# Edits to a nanobody against a Dietzia RelE/ParE family toxin

Target sequence: MDVEYATKKLERTCNSSRLLKKEFGAPAGKAVEKRIVQLRTADCMDDLKYVTGKWHEMSGDLKGEWAAHLTPNWRIVVVPVGNDAVQVVRIEDYH

Starting nanobody (VHH) sequence: QVQLVESGGGLVQAGGSLRLSCAASGSTDSIFRMGWYRQAPGKQRDFLAVILVFGNTNYADSVKGRFTISRDNAKNTAYLQMNSLKVEDTAVYYCAALLAGLGRIDYWGQGTQVTVSS

Here is the predicted structure of the unmutated complex.
């Protein structure tokens, strides 16, 4: 899928191993790189069922957003854009 | 920084309708989702409706079919149309905005009172 970013800061940070490490530390930063490769490789959201990261659609007031684990306390949040693109919306601590 | 101001609350008879507005000001470019919540005295805050920047909507089952969320991106404003109001809808109604970006950043309005009389 084509990977888009909701903000210029997300785009800059997610495309730099140095900034990812600075912002999130080495484990979470490397996980972000892996999740982005998974998104680029997948043809649709359903393909993510078969890869690591526990990709899932969120619930409640966040329904329509999808998340994957980075570390036990951190997640990447994305939304599908049509059938062939996905937008990175947030990288967040959820504890 | 984002400021949210709710308006359109008030007293309405059961079966009536009311339209709430939530105007966002400040650094609004990163607002990804806007939503409406309510809290009655002594109760937890309940989710009602949410709208994404792309126009996708989601509703709590308790208000589905009666309430409609919409947004005007040019005005940075979300609306909640409330129809077939019941006494049980009496609460303070809050607007919230969730931003895209690094970290989770929420802004909340001050709330507007809705009172439904029988």
């Amino acid at each position: 899928m084509d990977v888009e970013y909701a903000t210029k800061k997300l785009e800059r940070t997610c495309n730099s191993s140095r900034l990812l490490k600075k912002e999130f530390g080495a484990p979470a930063g490397k996980a972000v790189e892996k999740r982005i490769v998974q998104l680029r490789t997948a043809d649709c959201m359903d393909d993510l069922k078969y890869v690591t990261g526990k990709w899932h659609e969120m619930s409640g007031d966040l329904k329509g957003e999808w998340a994957a684990h980075l570390t036990p306390n951190w997640r990447i949040v994305v939304v599908p854009v049509g059938n062939d693109a996905v937008q990175v919306v947030r990288i967040e601590d959820y504890h | 920084q984002v400021q949210l101001v709710e308006s359109g609350g008030g007293l309405v008879q059961a079966g009536g309708s009311l339209r709430l507005s939530c105007a966002a000001s400040g650094s609004t470019d990163s607002i990804f989702r806007m939503g409406w919540y309510r809290q009655a005295p002594g109760k937890q805050r309940d989710f009602l409706a949410v709208i994404l920047v792309f126009g996708n909507t989601n509703y709590a089952d308790s208000v589905k079919g009666r309430f409609t969320i919409s947004r005007d991106n040019a005005k940075n404003t979300a609306y909640l149309q409330m129809n077939s109001l019941k006494v049980e809808d009496t609460a303070v109604y809050y607007c919230a905005a969730l931003l895209a970006g690094l970290g989770r950043i929420d802004y909340w309005g001050q709330g507007t009172q809705v009172t439904v009389s029988s």

The target is a RelE/ParE family toxin from a type II toxin-antitoxin system of Dietzia. The site spans a helical patch (Lys9, Leu10, Thr13, Glu23, Phe24), a loop around Asp61, and strands carrying nonpolar Val79, Val81, Val89 and Ile91 alongside charged Arg75, Arg90 and Glu92. The nanobody's CDR3 meets the helices and strands, CDR1 and CDR2 meet the strands and loop, and its framework reaches target Asp61.

All structures and binding outcomes here come from computation, and none from measurement. Numbering is sequential along each chain and follows no antibody scheme. Each variant is made from, and compared with, the baseline, meaning the best design so far.

## 1. R104A

R104A makes predicted binding much weaker. In CDR3, binder Arg104 rests against target Glu92, close to the like charges of Arg75 and Arg90. Alanine removes that possible repulsion but also the long side chain, and the complex cannot be modelled reliably. Arginine's reach may matter more than the nearby charges. The starting design remains the baseline.

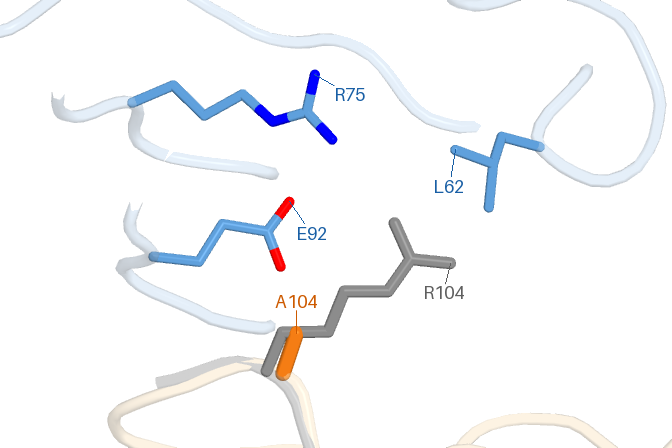
R104A is shown with the old side chain in gray, the new one in orange, and target Leu62, Arg75 and Glu92 in blue. Each close-up shows one of several predicted models, with close polar atoms joined by dashes; some don't hold up in repeat predictions, and the text doesn't count them.

## 2. R33L+L102F

The R33L+L102F variant is predicted to bind better and becomes the baseline. In CDR1, Arg33 forms a salt bridge with target Glu65 and a hydrogen bond to the Asp61 backbone, whereas Leu33 only grazes target Asp61 and Leu62. Binder Val50 gains contact with Asp61.

In CDR3, Phe102 meets the same helical patch as leucine does. The larger ring may fill it better, although neither edit can be credited separately.

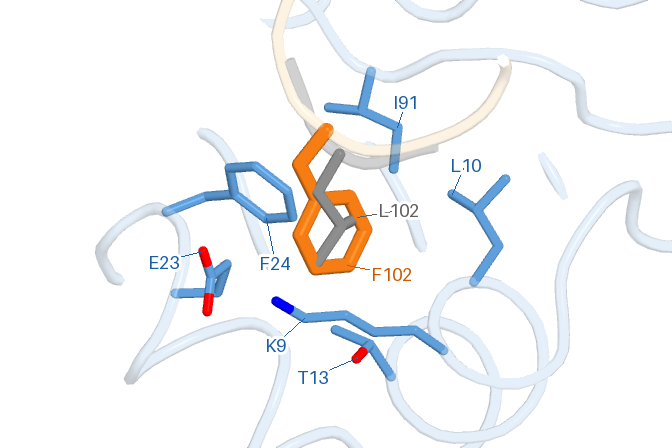
L102F is shown with target Lys9, Leu10, Thr13, Glu23, Phe24 and Ile91.

## 3. I31N+F102P

With I31N+F102P, predicted affinity is far lower. Binder Ile31, in CDR1, has no persistent target contact, while Phe102 covers the helical patch. The variant has no dependable placement on the target. Proline removes the aromatic ring and constrains the CDR3 backbone, a plausible cause, though Asn31 may contribute.

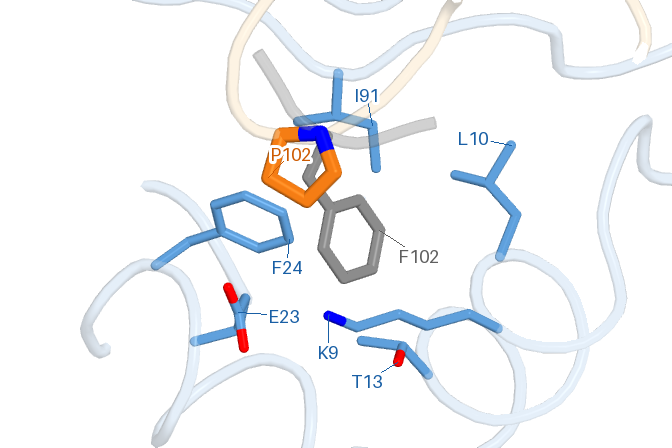
F102P, overlaid on the baseline pose, appears with target Lys9, Leu10, Thr13, Glu23 and Phe24.

## 4. F54L+G101V

The modelled interaction gets much weaker with F54L+G101V. In CDR2, Phe54 lies against target Val79, Val81 and Gln87, while CDR3 Gly101 forms backbone hydrogen bonds with target Val89 and Ile91. The new contacts are unresolved. Leucine offers less packing surface and branched valine could crowd the paired backbones, so either edit may be responsible.

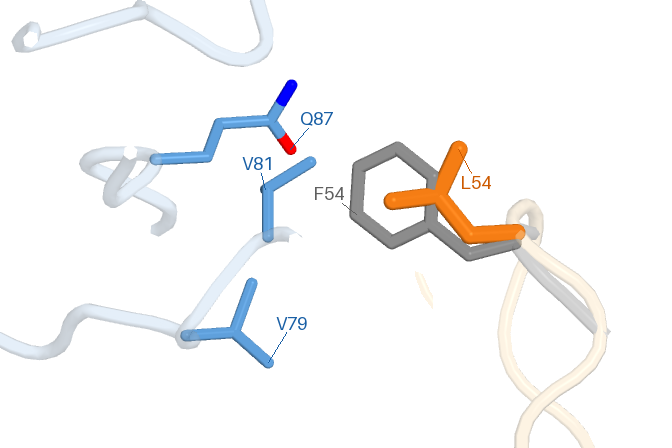
F54L, overlaid on the baseline pose, appears with target Val79, Val81 and Gln87.

## 5. G101R+F102L

G101R+F102L is predicted to bind much worse. It puts a long, charged side chain where the binder backbone pairs with the target strand and returns leucine to the helical patch. No reliable binding mode emerges. Because the starting design accommodates Leu102, Arg101 is the likelier cause, but it is not isolated.

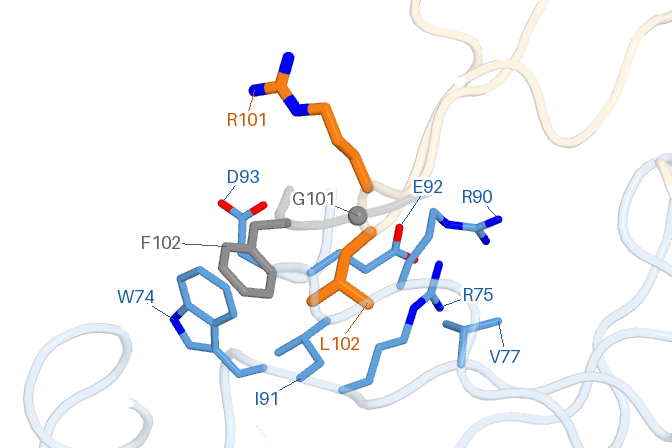
G101R+F102L, overlaid on the baseline pose, appears with target Arg75, Val77, Arg90, Ile91 and Glu92.

## 6. R104W

Predicted binding is far weaker with R104W. In this baseline, binder Arg104 sits near target Arg75, a seemingly unfavorable pairing. Yet a bulky, neutral tryptophan leaves the nanobody's position uncertain, as alanine does. The contacts do not explain the loss, though size alone appears not to replace arginine.

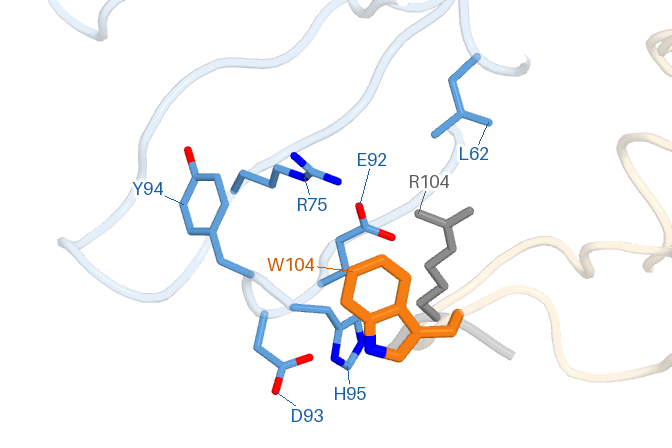
R104W, overlaid on the baseline pose, appears with target Leu62, Arg75, Glu92 and His95.

## 7. F102N+G103N

F102N+G103N lowers predicted affinity sharply. Binder Phe102 covers the helices, and Gly103 hydrogen bonds, backbone to backbone, with target Ile91. The variant's contacts cannot be assigned. A polar amide probably suits target Leu10 and Phe24 poorly, and a side chain at binder position 103 could disturb the backbone pairing.

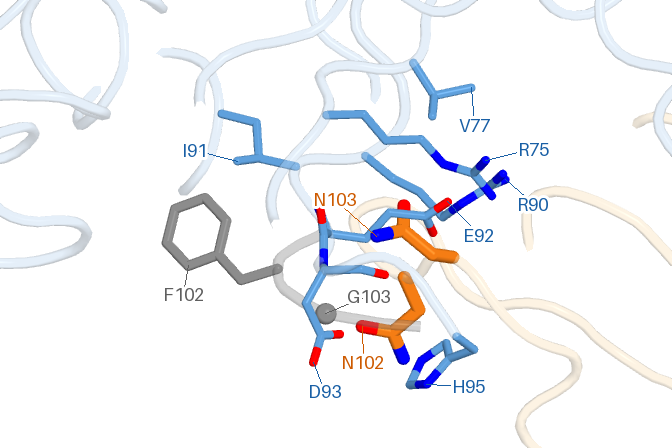
F102N+G103N, overlaid on the baseline pose, appears with target Arg75, Arg90, Ile91 and Glu92.

## 8. A100Y

With A100Y, the modelled interaction gets far weaker. The methyl group of Ala100, in CDR3, sits against target Val89, and with tyrosine there is no trustworthy arrangement of the complex. There is probably too little room for a large ring so close to the paired backbones.

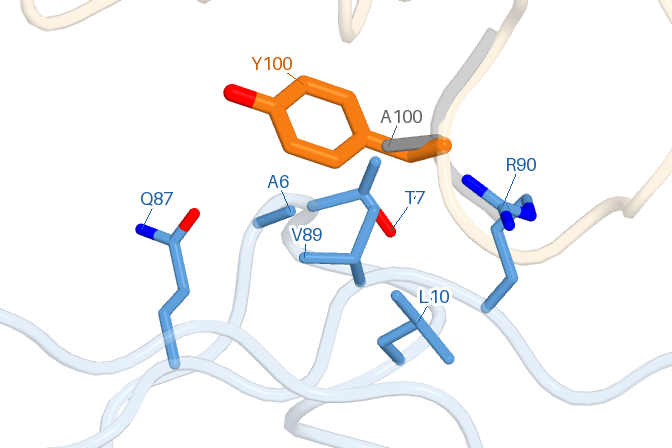
A100Y, overlaid on the baseline pose, appears with target Ala6, Thr7, Leu10 and Val89.

## 9. G101E+G103V

The G101E+G103V variant is predicted to bind far worse. It replaces the binder glycines that hydrogen bond to the backbone of target Val89 and Ile91, and it cannot be placed with confidence. Glycine permits a close approach and unusual backbone angles, which either new side chain might prevent.

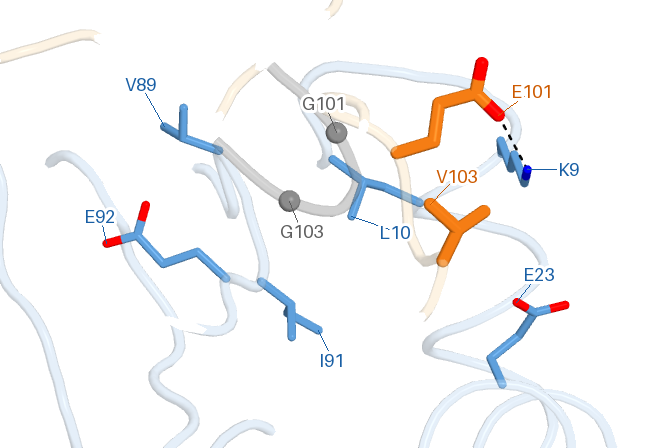
G101E+G103V is shown with target Lys9, Leu10, Glu23, Val89, Ile91 and Glu92.

## 10. F54W+N58T

Predicted affinity is much lower with F54W+N58T. In CDR2, Phe54 covers target Val79, Val81 and Gln87, and Asn58 hydrogen bonds to the backbone of target Gly60. The resulting interface is uncertain. Tryptophan may be too large for its patch, threonine may be too short to reach the loop, or both.

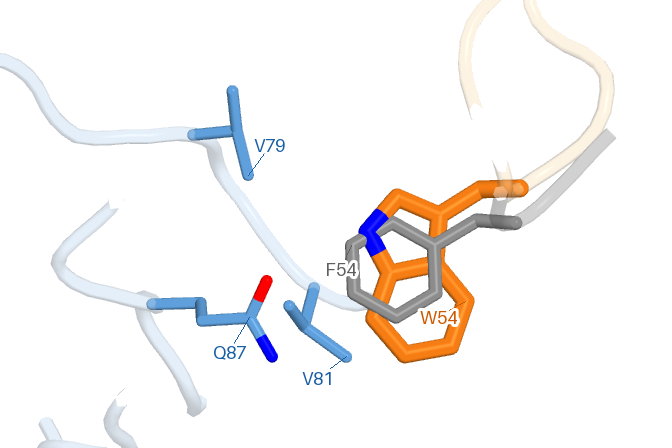
F54W is shown with target Val79, Val81 and Gln87.

## 11. S30T+G101K

S30T+G101K gives much weaker predicted binding. Ser30, in CDR1, only brushes target Thr7, whereas binder Gly101 pairs with the target strand. No dependable complex results. Lysine is the more drastic change and fits the earlier losses at position 101, although an effect of Thr30 cannot be excluded.

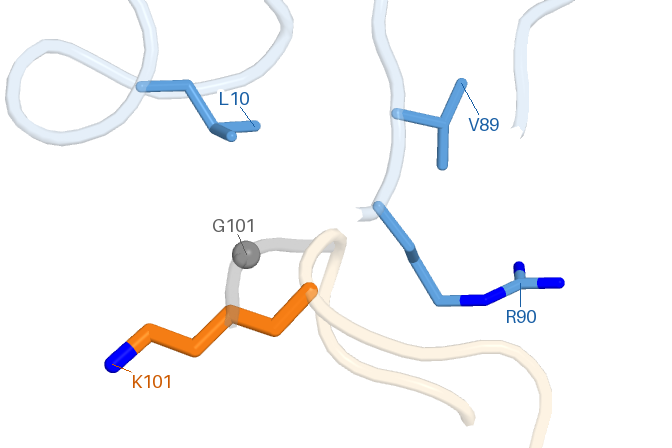
G101K, overlaid on the baseline pose, appears with target Leu10, Val89 and Arg90.

## 12. N58F

The modelled interaction gets much weaker with N58F. Phenylalanine has no polar side-chain group to replace the hydrogen bond from binder Asn58 to target Gly60, and the binding mode becomes unclear. This single edit suggests that the loop favors a compact polar partner, though added bulk and lost bonding cannot be separated.

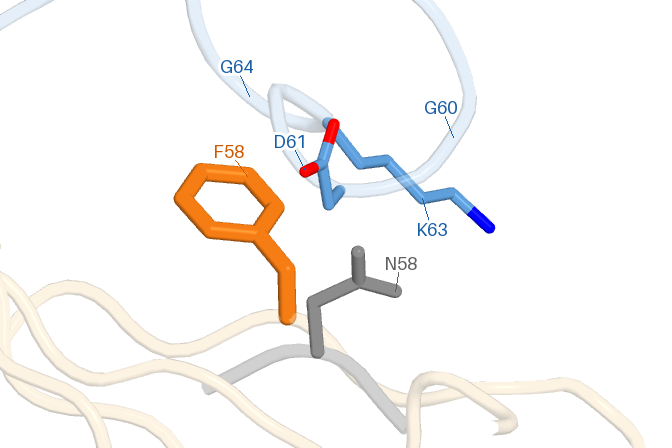
N58F is shown with target Gly60, Asp61, Lys63 and Gly64.

## 13. A100W+R104I

A100W+R104I is predicted to bind much worse. Binder Ala100 touches target Val89 and binder Arg104 lies near target Arg75, but their replacements cannot be located reliably. The result agrees with the single edits at these positions, where a large ring at 100 and removal of arginine at 104 are each unfavorable.

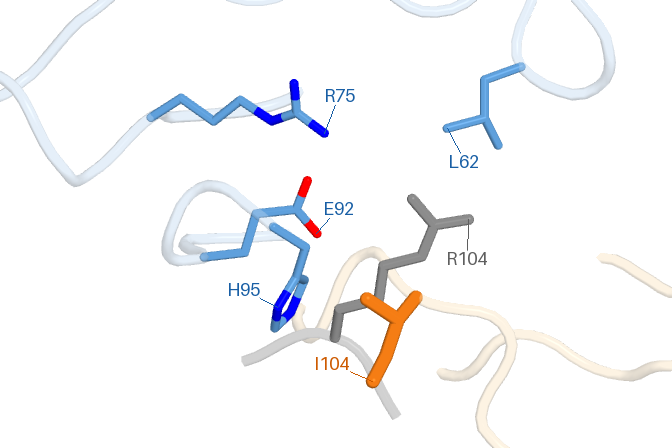
R104I, overlaid on the baseline pose, appears with target Leu62, Arg75, Glu92 and His95.

## 14. F102L+I105F

With F102L+I105F, predicted binding is far weaker. In CDR3, Phe102 gives up its ring at the helical patch, while Ile105, which has no lasting target contact, gains one. The bound arrangement is unresolved. Since leucine meets the same patch in the starting design, the contacts do not explain so large a loss. Phe105 might alter the shape of CDR3.

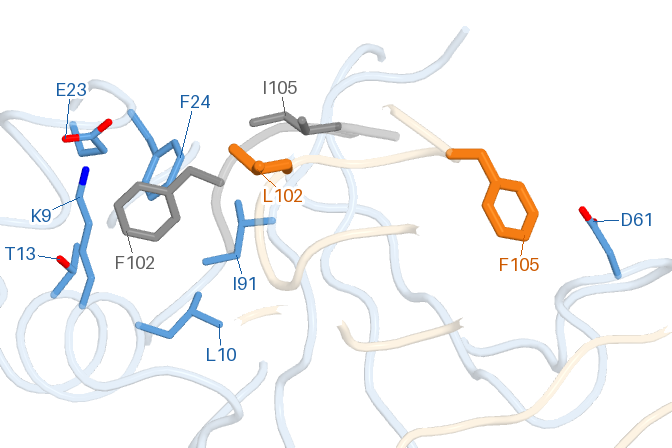
F102L+I105F, overlaid on the baseline pose, appears with target Leu10, Phe24, Asp61 and Ile91.

## 15. L98Q

L98Q makes predicted affinity much lower. Leu98, near the base of CDR3, makes only light contact with target Leu62 and Arg90, yet glutamine leaves no credible placement. Such light contact hardly accounts for the result. A nonpolar side chain here may help support the binder's loop.

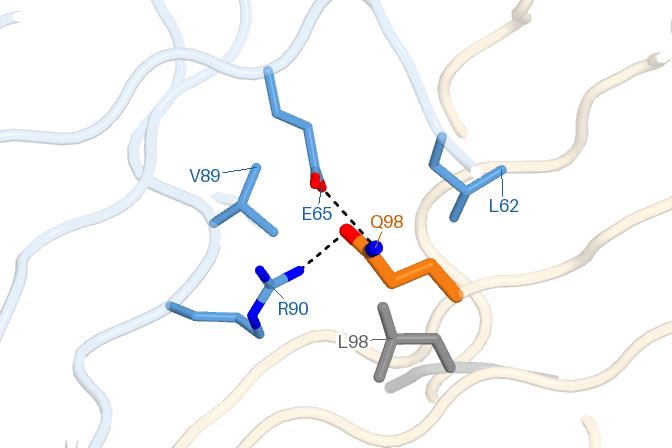
L98Q is shown with target Leu62, Glu65, Val89 and Arg90.

## 16. G101P

Predicted binding is much weaker with G101P. Binder Gly101 bonds through its backbone to target Val89 and Ile91, and the proline variant yields no well-defined interface. Proline lacks a backbone amide hydrogen, restricts the chain and adds bulk, any of which could disrupt the pairing. The baseline is still R33L+L102F.

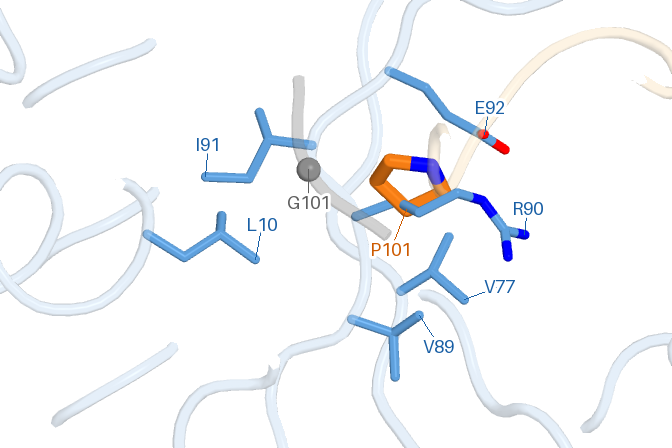
G101P, overlaid on the baseline pose, appears with target Leu10, Val89, Arg90 and Ile91.

## 17. V50T

With V50T, the modelled interaction gets much stronger, and the edit joins the baseline. Val50, in CDR2, rests against target Asp61. Threonine keeps that contact and adds a hydrogen bond to the Asp61 backbone. Exchanging a methyl for a hydroxyl preserves the branched shape, so the gain probably comes from satisfying a polar group without disturbing the fit.

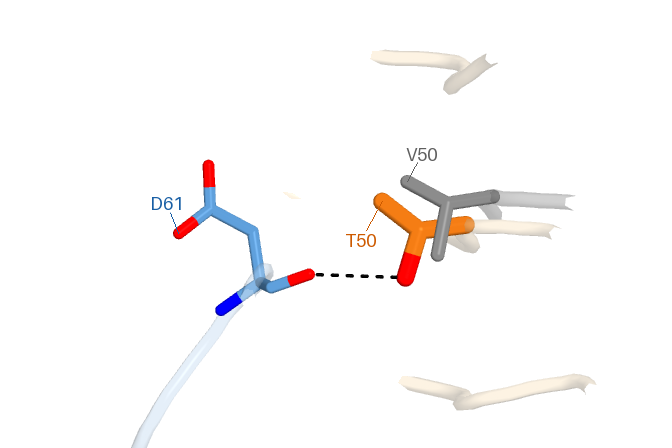
V50T is shown with target Asp61.

## 18. R104D

The R104D variant is predicted to bind far worse and is not kept. In the current baseline, binder Arg104 touches target Glu92 and lies near Arg75. Aspartate might seem a good partner for Arg75, but it makes no consistent target contact.

The interface also shifts elsewhere. Binder Asn58 gains a hydrogen bond to the target Lys63 backbone, and binder Phe102 and Ile105 pick up target Ile91 and Arg90, respectively. However, binder Leu52 loses target Val79, and binder Phe54 loses Val79 and Val81. Arginine may help hold an orientation that keeps CDR2 on these valines.

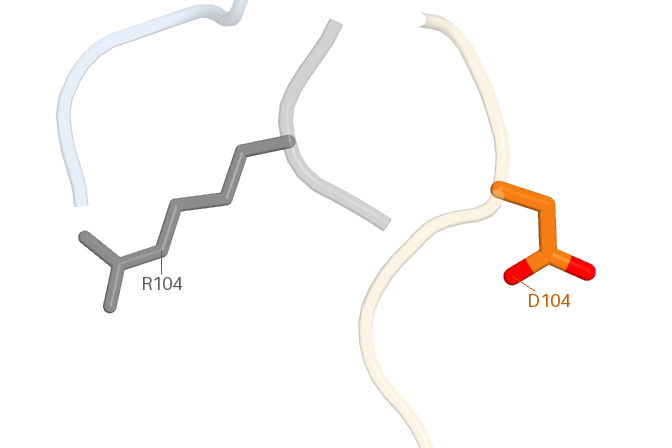
R104D is shown with the old binder laid onto the new pose and no target residue close enough to draw.

## 19. L52N+L98V

Predicted affinity is higher with L52N+L98V, and both edits are kept. In CDR2, Leu52 lies against target Val79, which Asn52 only skims. Binder Val98 preserves leucine's contact with target Arg90, and binder Arg104 now also rests against Arg90 despite their like charges. The smaller valine may let CDR3 settle differently, but the contacts give no clear explanation, and neither edit is isolated.

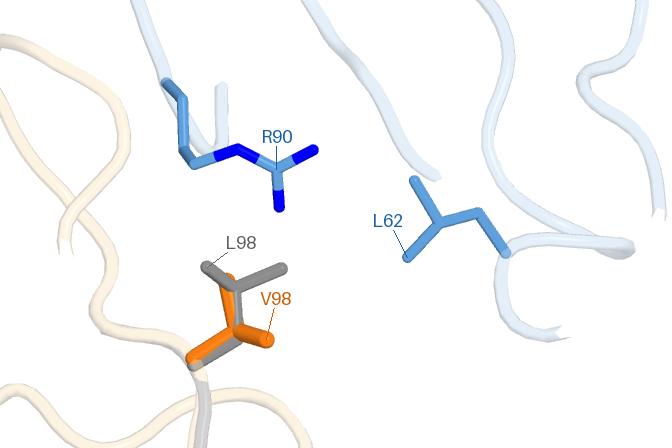
L98V is shown with target Leu62 and Arg90.

## The best design

Variant 19 is the best design overall. It carries R33L+V50T+L52N+L98V+L102F, its interface is confidently modelled, and its predicted binding is much stronger than that of the starting nanobody.

Final sequence: QVQLVESGGGLVQAGGSLRLSCAASGSTDSIFLMGWYRQAPGKQRDFLATINVFGNTNYADSVKGRFTISRDNAKNTAYLQMNSLKVEDTAVYYCAAVLAGFGRIDYWGQGTQVTVSS

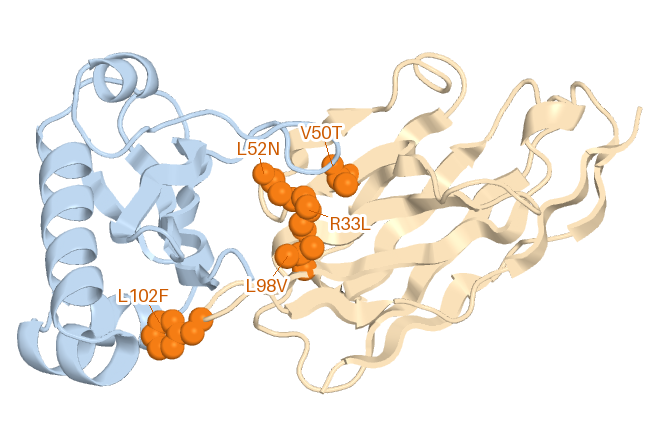
The final complex is shown with the target in pale blue, the binder in pale orange, and the side chains that differ from the start as orange spheres.

## What this target wants from a binder

The predictions favor a CDR3 that lies closely along the target strand at Val89 and Ile91, with a small alanine at binder position 100 and glycines at 101 and 103 for backbone pairing. Between the glycines, position 102 suits a large hydrophobic side chain against the helical patch, phenylalanine in the best design. Position 98 suits nonpolar leucine or valine. Arginine at 104 is favored over every replacement tried, despite the target arginines nearby.

At the target's Gly60 and Asp61, the predictions favor compact hydrogen-bonding partners, namely binder Asn58 and Thr50, with V50T the clearest single gain. Framework Tyr37 also hydrogen bonds to target Asp61, and framework Phe47 lies against the same loop. Binder Phe32 and Phe54 cover the valines of the target strands. Support for binder Phe32, Tyr37 and Phe47 comes from contacts alone, as they are never edited. The salt bridge from binder Arg33 appears dispensable, at least alongside L102F.

The predictions disfavor large rings at binder positions 58 and 100, glutamine at 98, proline at 101, and replacing Arg104 to relieve apparent repulsion. Other replacements of Gly101 or Gly103, changes to Phe54, and proline or asparagine at 102 also accompany much weaker predicted binding, although that evidence comes only from combined edits.